# Side-chain replacements in a minibinder against bacterial peptide deformylase

The target is a bacterial peptide deformylase.

Target sequence: MSIVKYGEAVLRNKTKPVVDFDDRLRKTIEQMKAKMFEANGVGLAATQVGLDLALFVAKLGEEVYAFVNPVIVPLSMEKNKDEEGCLSVPGVWVEVERFERIRLRAQYPDGKEVDLELEGYHARIVQHEVDHLNGVLIIDRIPPKKRREISEQLDEIARNN

Starting binder sequence: MIKVENPTEEEIEKYKKKFYKLKEENKDKGGKFSLIIKFDDKDGTTPRLIILTYDKNRKNLIF

Predicted complex (target, then binder):
Amino acid sequence: MSIVKYGEAVLRNKTKPVVDFDDRLRKTIEQMKAKMFEANGVGLAATQVGLDLALFVAKLGEEVYAFVNPVIVPLSMEKNKDEEGCLSVPGVWVEVERFERIRLRAQYPDGKEVDLELEGYHARIVQHEVDHLNGVLIIDRIPPKKRREISEQLDEIARNN
Amino acid sequence: MIKVENPTEEEIEKYKKKFYKLKEENKDKGGKFSLIIKFDDKDGTTPRLIILTYDKNRKNLIF
């Protein structure tokens, strides 16, 4: 299992729902958790490892969760700005505006439903990962001027991929 | 870190107020604290989590 880099088509997929909550899914999730830790990340979406599945893992507090078929909505219009990096866009750090508070509805790996209220940094992680599941990268959420400033860096990542 | 299981709705609001008070009190200081609330929905069938974390000195971490 390897991390897919900018330029690969799968990073632009809208993912498919998971329908089978079986041992193969749970094994995939464990591999994703291990890859996330190995890469020193705090989140990892299935498309970042070449899988067209509505699935991500994230470190929330001291625990790592896996969320299947996630849906998020904002809990208020309050937003914040902070820098984000992405394992699929190495060396790129950009300021991204996110909702301060969100609600996440999903299933756990065993298929049980869960409903989370998140704020701040944890809300930011989840919004970032759900973006991946919709084929959205952090470079899509910056002003055109900033996008142009990193254009050569992005081309280099794509060539070396 | 404060972990709470199966609070009432009134208790949920009380713990959230405490979290935001601590966050405001520490906005100019270093620190890290979390509030984790686990409970079931009113119907008793859907687990709910509220995870609130303040960490002013967080490292640049990769998402």
């Amino acid at each position: 299992m390897s991390i897919v880099k900018y330029g690969e088509a799968v990073l632009r997929n809208k993912t498919k729902p998971v329908v089978d909550f079986d041992d193969r899914l749970r094994k995939t999730i464990e591999q994703m958790k291990a890859k996330m830790f190995e890469a020193n990340g705090v989140g990892l979406a299935a498309t970042q490892v070449g899988l067209d599945l509505a699935l991500f893992v994230a470190k929330l507090g001291e625990e790592v969760y896996a969320f299947v078929n996630p849906v998020i909505v904002p809990l208020s219009m309050e937003k914040n700005k902070d820098e984000e990096g992405c394992l699929s866009v190495p060396g790129v750090w950009v300021e991204v505006e996110r909702f301060e508070r969100i609600r996440l509805r999903a299933q756990y790996p065993d298929g049980k439903e869960v409903d989370l209220e998140l704020e701040g940094y944890h809300a930011r992680i989840v919004q970032h990962e759900v973006d991946h599941l919709n084929g959205v990268l952090i470079i899509d959420r910056i002003p055109p001027k900033k996008r142009r400033e990193i254009s050569e860096q992005l081309d280099e990542i794509a060539r070396n991929n | 870190m404060i972990k709470v299981e199966n609070p009432t709705e009134e208790e949920i609001e009380k713990y959230k107020k405490k979290f935001y008070k601590l966050k405001e009190e520490n906005k100019d200081k270093g620190g890290k604290f979390s509030l984790i609330i686990k409970f079931d929905d009113k119907d008793g069938t859907t687990p709910r989590l509220i995870i609130l974390t303040y960490d002013k000195n967080r490292k640049n971490l990769i998402f």

All structures and binding outcomes described here are computed predictions, not measurements.

## The C-terminus and the pairing strand

The first variant, K23L/F63L, ranks below the starting design, which remains the baseline. The binder's Lys23, in the first helix, had formed salt bridges with target Glu100 and Glu119, while its terminal Phe63 lay among target residues including Val42, Tyr121, Ile125 and His128. The variant has no reliable modelled pose, so either the lost charge or the lost ring could be responsible.

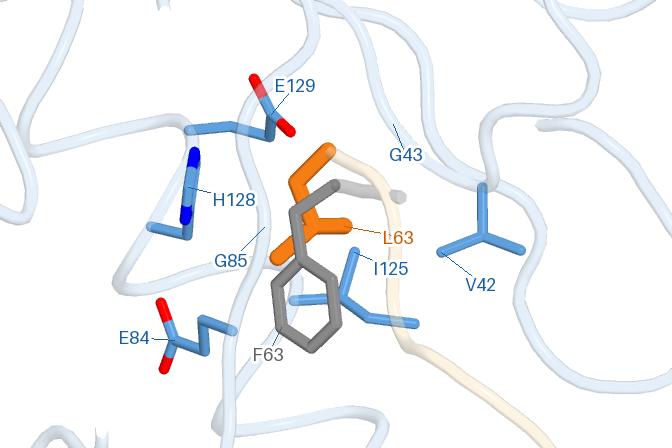
F63L, with the old side chain in gray, the new one in orange and target residues, including Val42, Ile125 and His128, in blue. Only one of the repeated predictions is pictured each time, with dashes for its possible hydrogen bonds; the discussion ignores those that don't recur across predictions.

P47E ranks far higher and becomes the baseline. Position 47 begins the binder's third strand, which pairs with the target's backbone. Proline bonded only to the backbone of target Asp115; glutamate keeps that link, adds one to Glu113, and both packs against and hydrogen-bonds to Tyr108. Binder Asp40 also gains a salt bridge with target Lys112. The benefit probably combines the backbone NH that proline lacks with a side chain suited to the tyrosine.

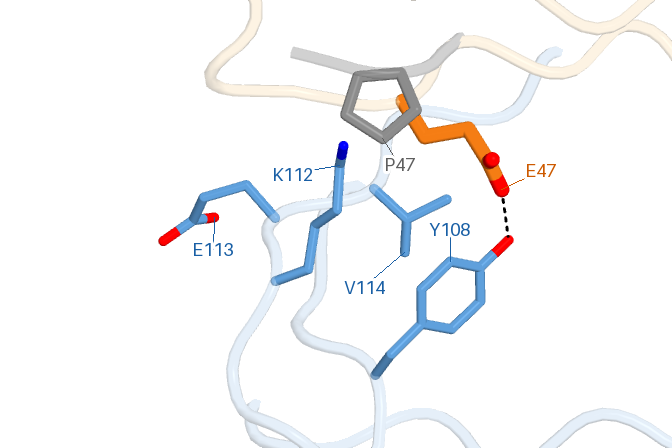
P47E beside target Tyr108, Lys112, Glu113 and Val114.

K23F/L52F is a far poorer predicted binder and is discarded. Binder Leu52, on the pairing strand, had rested against target Glu119, which Lys23 only grazed. Aromatic rings may suit this acidic spot poorly, but no dependable pose emerges to show it.

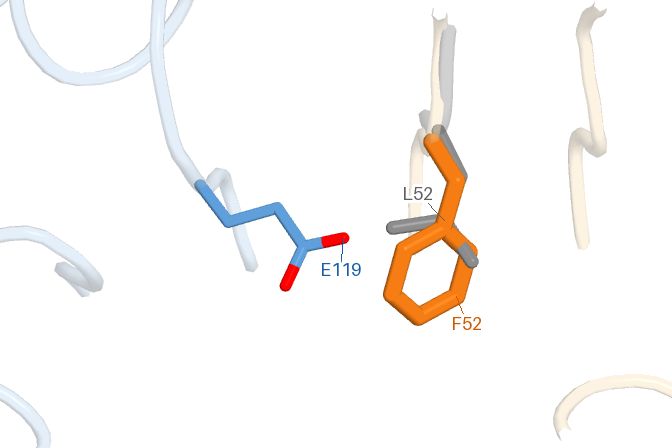
L52F next to target Glu119.

I36L/T53E ranks better, and both replacements are carried forward. At the far end of the pairing strand, binder Glu53 retains threonine's packing on target His122 and adds a hydrogen bond. Binder Leu36, on the second strand, brushes target Tyr65, where isoleucine made no steady contact. The new bond is the likelier cause, although the replacements are not tested separately.

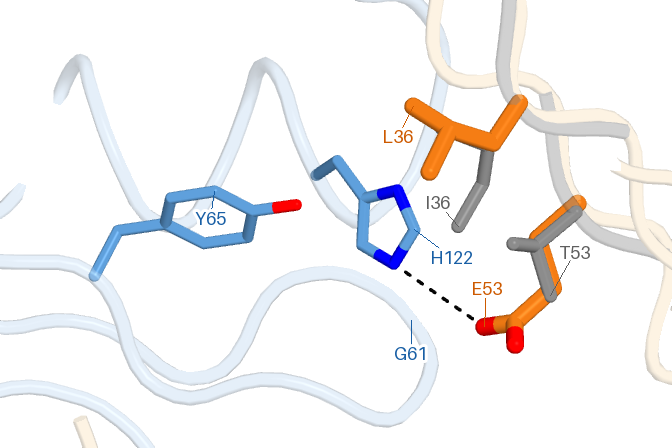
T53E and I36L with target Gly61, Tyr65 and His122.

D40N/I51L ranks level with the baseline and is not adopted. Neutralizing binder Asp40 reduces its salt bridge with target Lys112 to a glancing contact. Binder Leu51 keeps the backbone bond to target Glu117 and the packing on Leu60 and Leu118, exchanging Tyr65 for His122. This patch appears to accept either aliphatic shape.

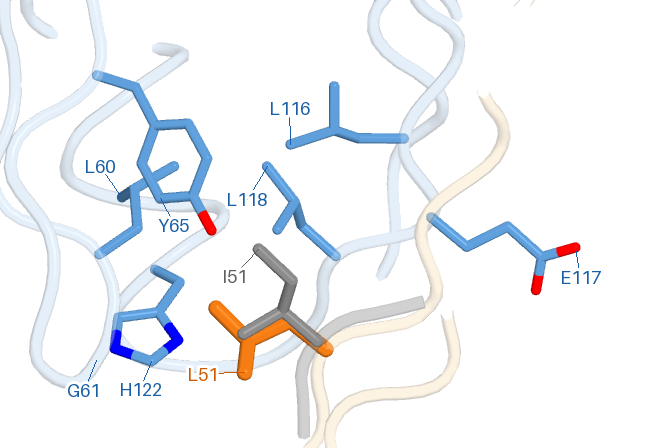
I51L among target Leu60, Tyr65, Leu118 and His122.

E47G scores far below the baseline. Glycine keeps the backbone bond to target Asp115 but loses Glu113 and Tyr108. Binder Thr45 and Thr46 move onto Tyr108, while Thr46 leaves target Glu113 and Val114 and the Asp40 salt bridge breaks. Since glycine also has a backbone NH, removing proline seems insufficient: the glutamate side chain probably holds this end in place.

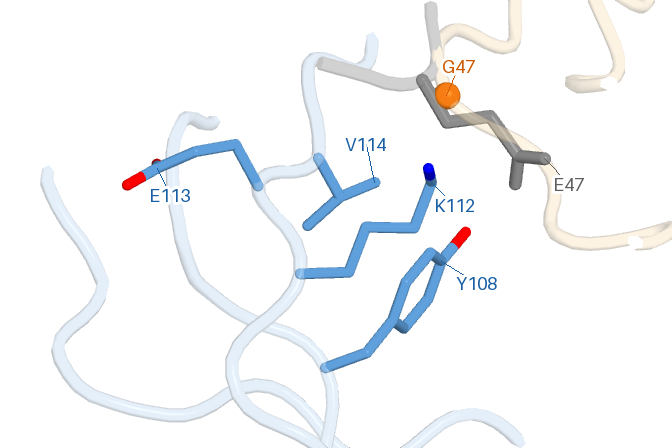
E47G near target Tyr108, Lys112, Glu113 and Val114.

## The first helix, the strand and the adjoining loops

Y20F ranks lower and is dropped. The ring, on the binder's first helix, still lies against target Glu119 but can no longer hydrogen-bond to it. Binder Lys23 gains a salt bridge with that glutamate, apparently without making up for the missing hydroxyl.

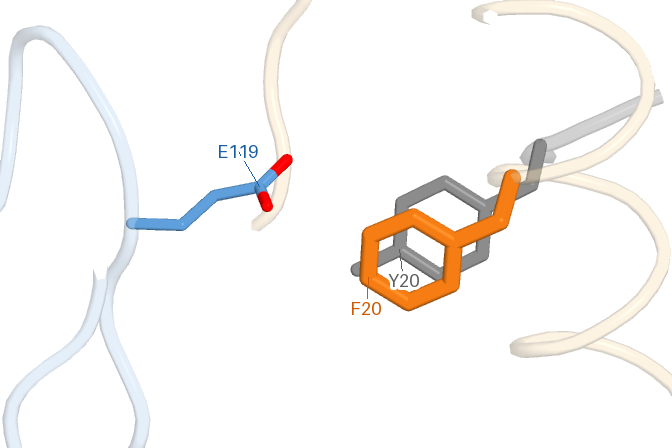
Y20F against target Glu119.

G30E leaves the ranking essentially unchanged and is not kept. Neither glycine nor glutamate at this binder loop position touches the target consistently, and a salt bridge appearing between binder Lys3 and target Glu63 brings no evident benefit.

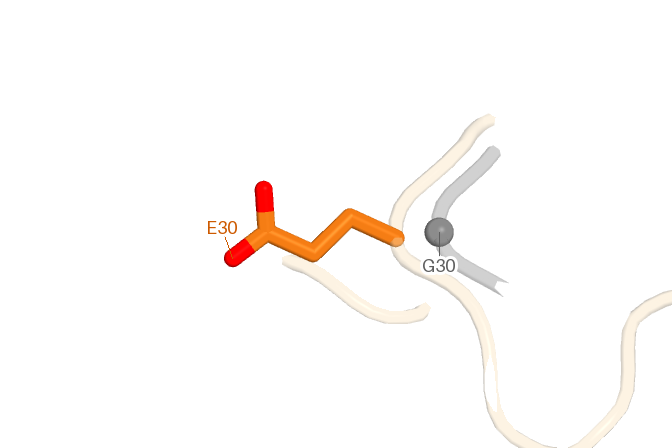
G30E, with no target residue close enough to be drawn.

E47Y/R48K ranks far worse. It removes the binder glutamate that engaged target Tyr108, along with the arginine that bridged to target Asp115 and Glu117 despite lying near positively charged Arg103. Lysine preserves the charge, so suspicion falls on the bulky tyrosine, but the pose is too uncertain to confirm this.

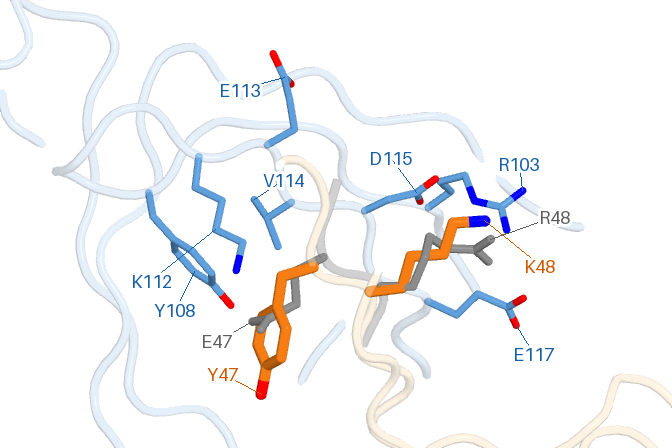
E47Y and R48K with target Arg103, Tyr108, Asp115 and Glu117.

I62L scores on a par with the baseline, which stands. In the binder's C-terminal loop, leucine preserves the backbone bond to target Val42 and the packing on Gly85, Cys86 and Leu87, and also reaches Trp93. Both isomers seem to fill this largely nonpolar site adequately.

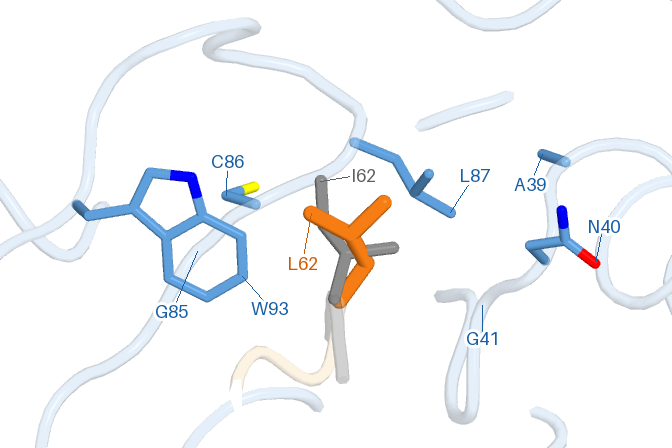
I62L beside target Gly85, Cys86, Leu87 and Trp93.

With K16A/L49F, the design ranks far lower and cannot be placed with confidence. Alanine cannot form the salt bridge from the binder's helical Lys16 to target Glu117. Binder Leu49 had packed on target Tyr65, Val114 and Leu116 while its backbone paired with Asp115 and Glu117, so a larger ring might disrupt the pairing. Either replacement could contribute.

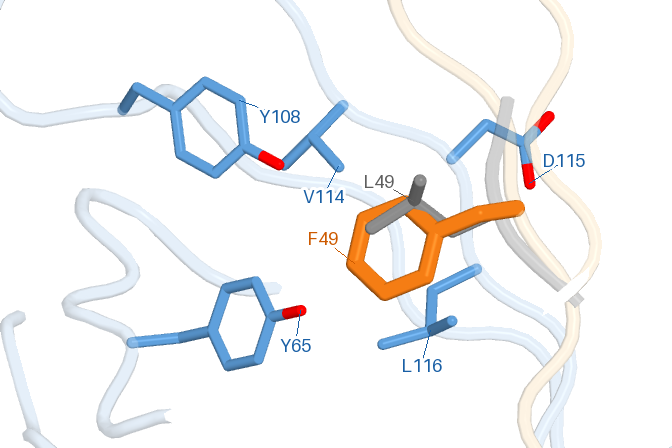
L49F facing target Tyr65, Val114 and Leu116.

L49I/K59S ranks about equally with the baseline and is set aside. Binder Ile49 loses target Tyr65 but keeps Val114, Leu116 and the backbone pairing, while Ser59 gives up a marginal loop contact with target Tyr121. Elsewhere, binder Arg48 loses its bridge to target Glu117, and binder Lys38 and Asn60 gain polar links to target Glu63 and Glu83. A side chain of leucine's size appears acceptable at position 49.

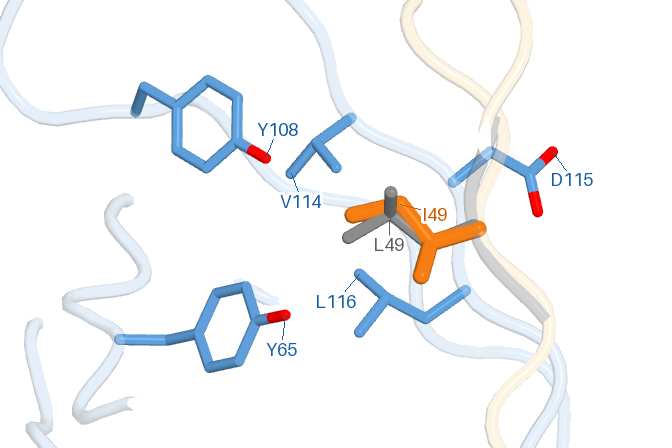
L49I facing target Tyr65, Val114 and Leu116.

K23H/L49F is a much poorer predicted binder, again without a trustworthy pose. Binder Lys23 had only a faint contact with target Glu119 to lose. Phe49 has now fared badly with different partners, suggesting crowding against target Tyr65, Val114 and Leu116. However, every variant replacing Lys23 has also ranked lower, so the cause is not isolated.

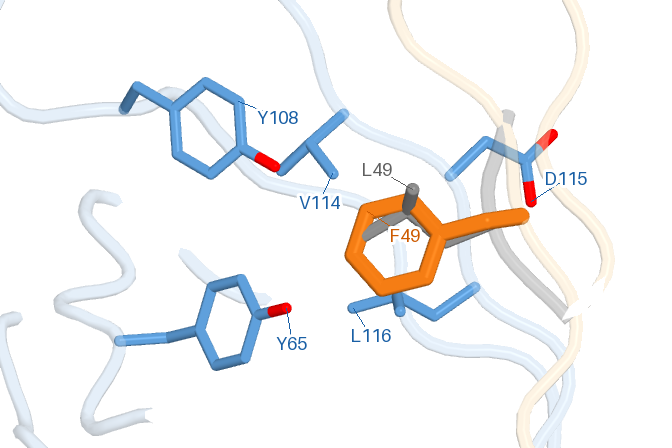
L49F near target Tyr65, Tyr108, Val114 and Leu116.

## The C-terminal loop and the two ends of the strand

N60K/L61E scores above the baseline and replaces it. Binder Lys60 keeps asparagine's contact with target Trp93 and adds packing and a salt bridge with Glu83. Binder Glu61 stays against target Val42, as leucine did, and now packs on and hydrogen-bonds to Tyr121. Long side chains with charged tips plausibly suit this mixed surface, although their individual contributions are unknown.

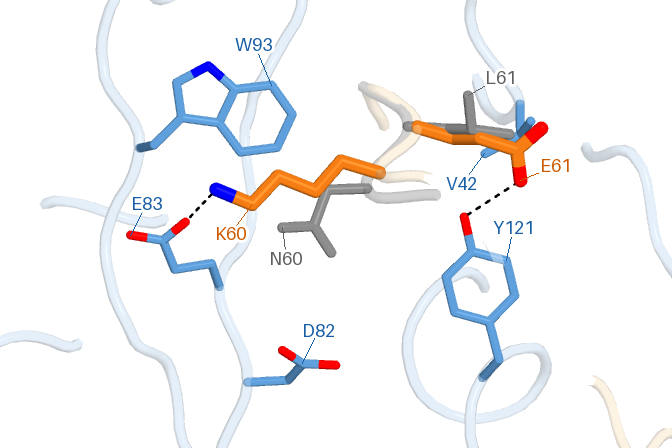
L61E and N60K with target Val42, Glu83, Trp93 and Tyr121.

R48Q/L52W ranks neither higher nor lower and is not retained. Binder Gln48 loses arginine's salt bridges to target Asp115 and Glu117, but also its unfavorable proximity to Arg103. The pose shifts, and binder Trp52 meets target Leu60, Gly61 and His122 instead of Glu119. Binder Lys16 and Asp40 lose their salt bridges, while Lys23 and Lys32 gain bridges to target Glu100 and Asp82. Gains and losses may cancel, and a large ring at position 52 is evidently not always harmful.

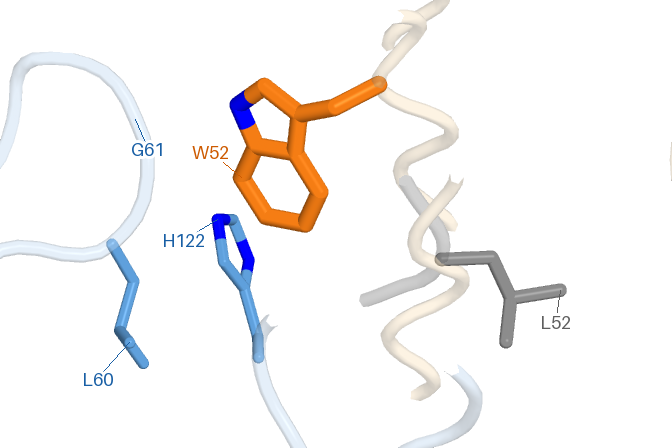
L52W with target Leu60, Gly61 and His122, the old binder laid onto the new pose.

E47R/R58K ranks worse. Binder Lys58 packs on target Tyr121 just as arginine did. Binder Arg47 keeps the backbone pairing with target Asp115 and a hydrogen bond to the Glu113 backbone, but loses Tyr108. The preceding binder loop rearranges, with Asp43 replacing Asp40 at target Lys112 and Thr45 moving onto Tyr108. The resemblance to E47G points to the missing glutamate as the probable cause.

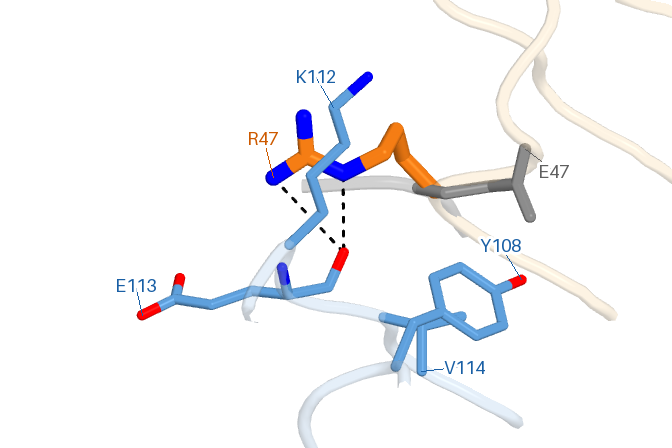
E47R beside target Tyr108, Lys112, Glu113 and Val114.

E53K/R58S falls far below the baseline in rank. Binder Lys53 abandons target His122 for a salt bridge with Glu62, and Ser58 no longer reaches target Tyr121. The backbone bond between binder Ile51 and target Glu117 also disappears, suggesting that this end of the strand loosens and that the new salt bridge cannot compensate.

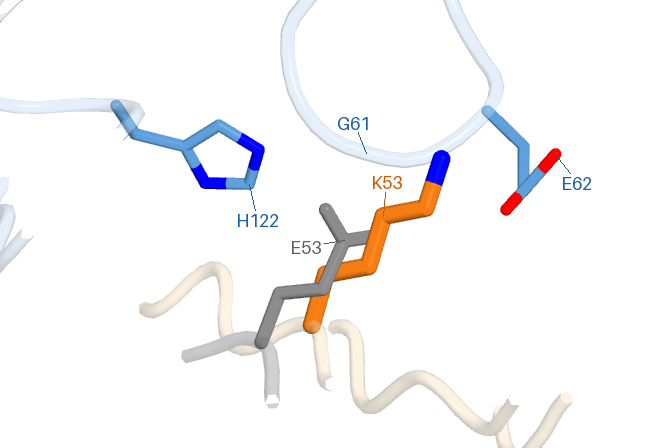
E53K near target Gly61, Glu62 and His122.

## What the target asks of a binder

The best design carries I36L/P47E/T53E/N60K/L61E and ranks far above the start, with a confidently predicted interface.

Final binder sequence: MIKVENPTEEEIEKYKKKFYKLKEENKDKGGKFSLLIKFDDKDGTTERLIILEYDKNRKKEIF

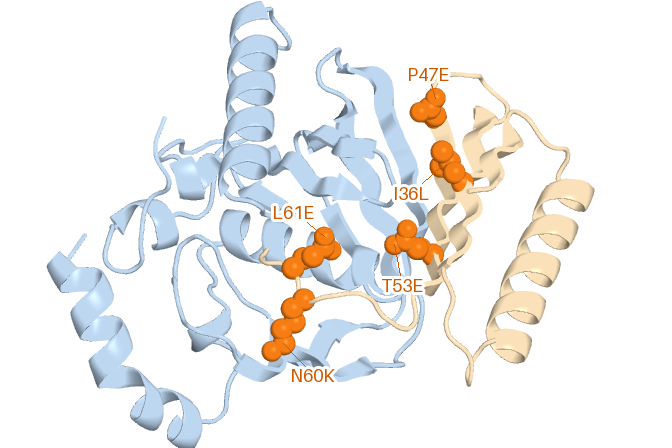
The final complex, with the target in pale blue, the binder in pale orange and side chains that differ from the start as orange spheres.

The predictions favor a binder strand paired with the target's backbone from Glu113 to Glu117, with a glutamate at each end: binder position 47 against target Tyr108, the best-supported preference, and position 53 against target His122. Between them, leucine or isoleucine suits positions 49 and 51. On the binder's helix, Tyr20 is preferred to phenylalanine, apparently for its bond to target Glu119, and Lys16 and Lys23 complement the target's acidic surface.

In the binder's C-terminal loop, the modelled interface favors a long basic residue at 58 against target Tyr121, Lys60 and Glu61 together for target Glu83 and Tyr121, leucine or isoleucine at 62, and Phe63 among target Val42, Ile125 and His128.

The predictions argue against proline or glycine at binder position 47. On weaker evidence from paired replacements, they also disfavor tyrosine or arginine there, phenylalanine at 49, lysine at 53 combined with serine at 58, and giving up the helix lysines or the terminal ring.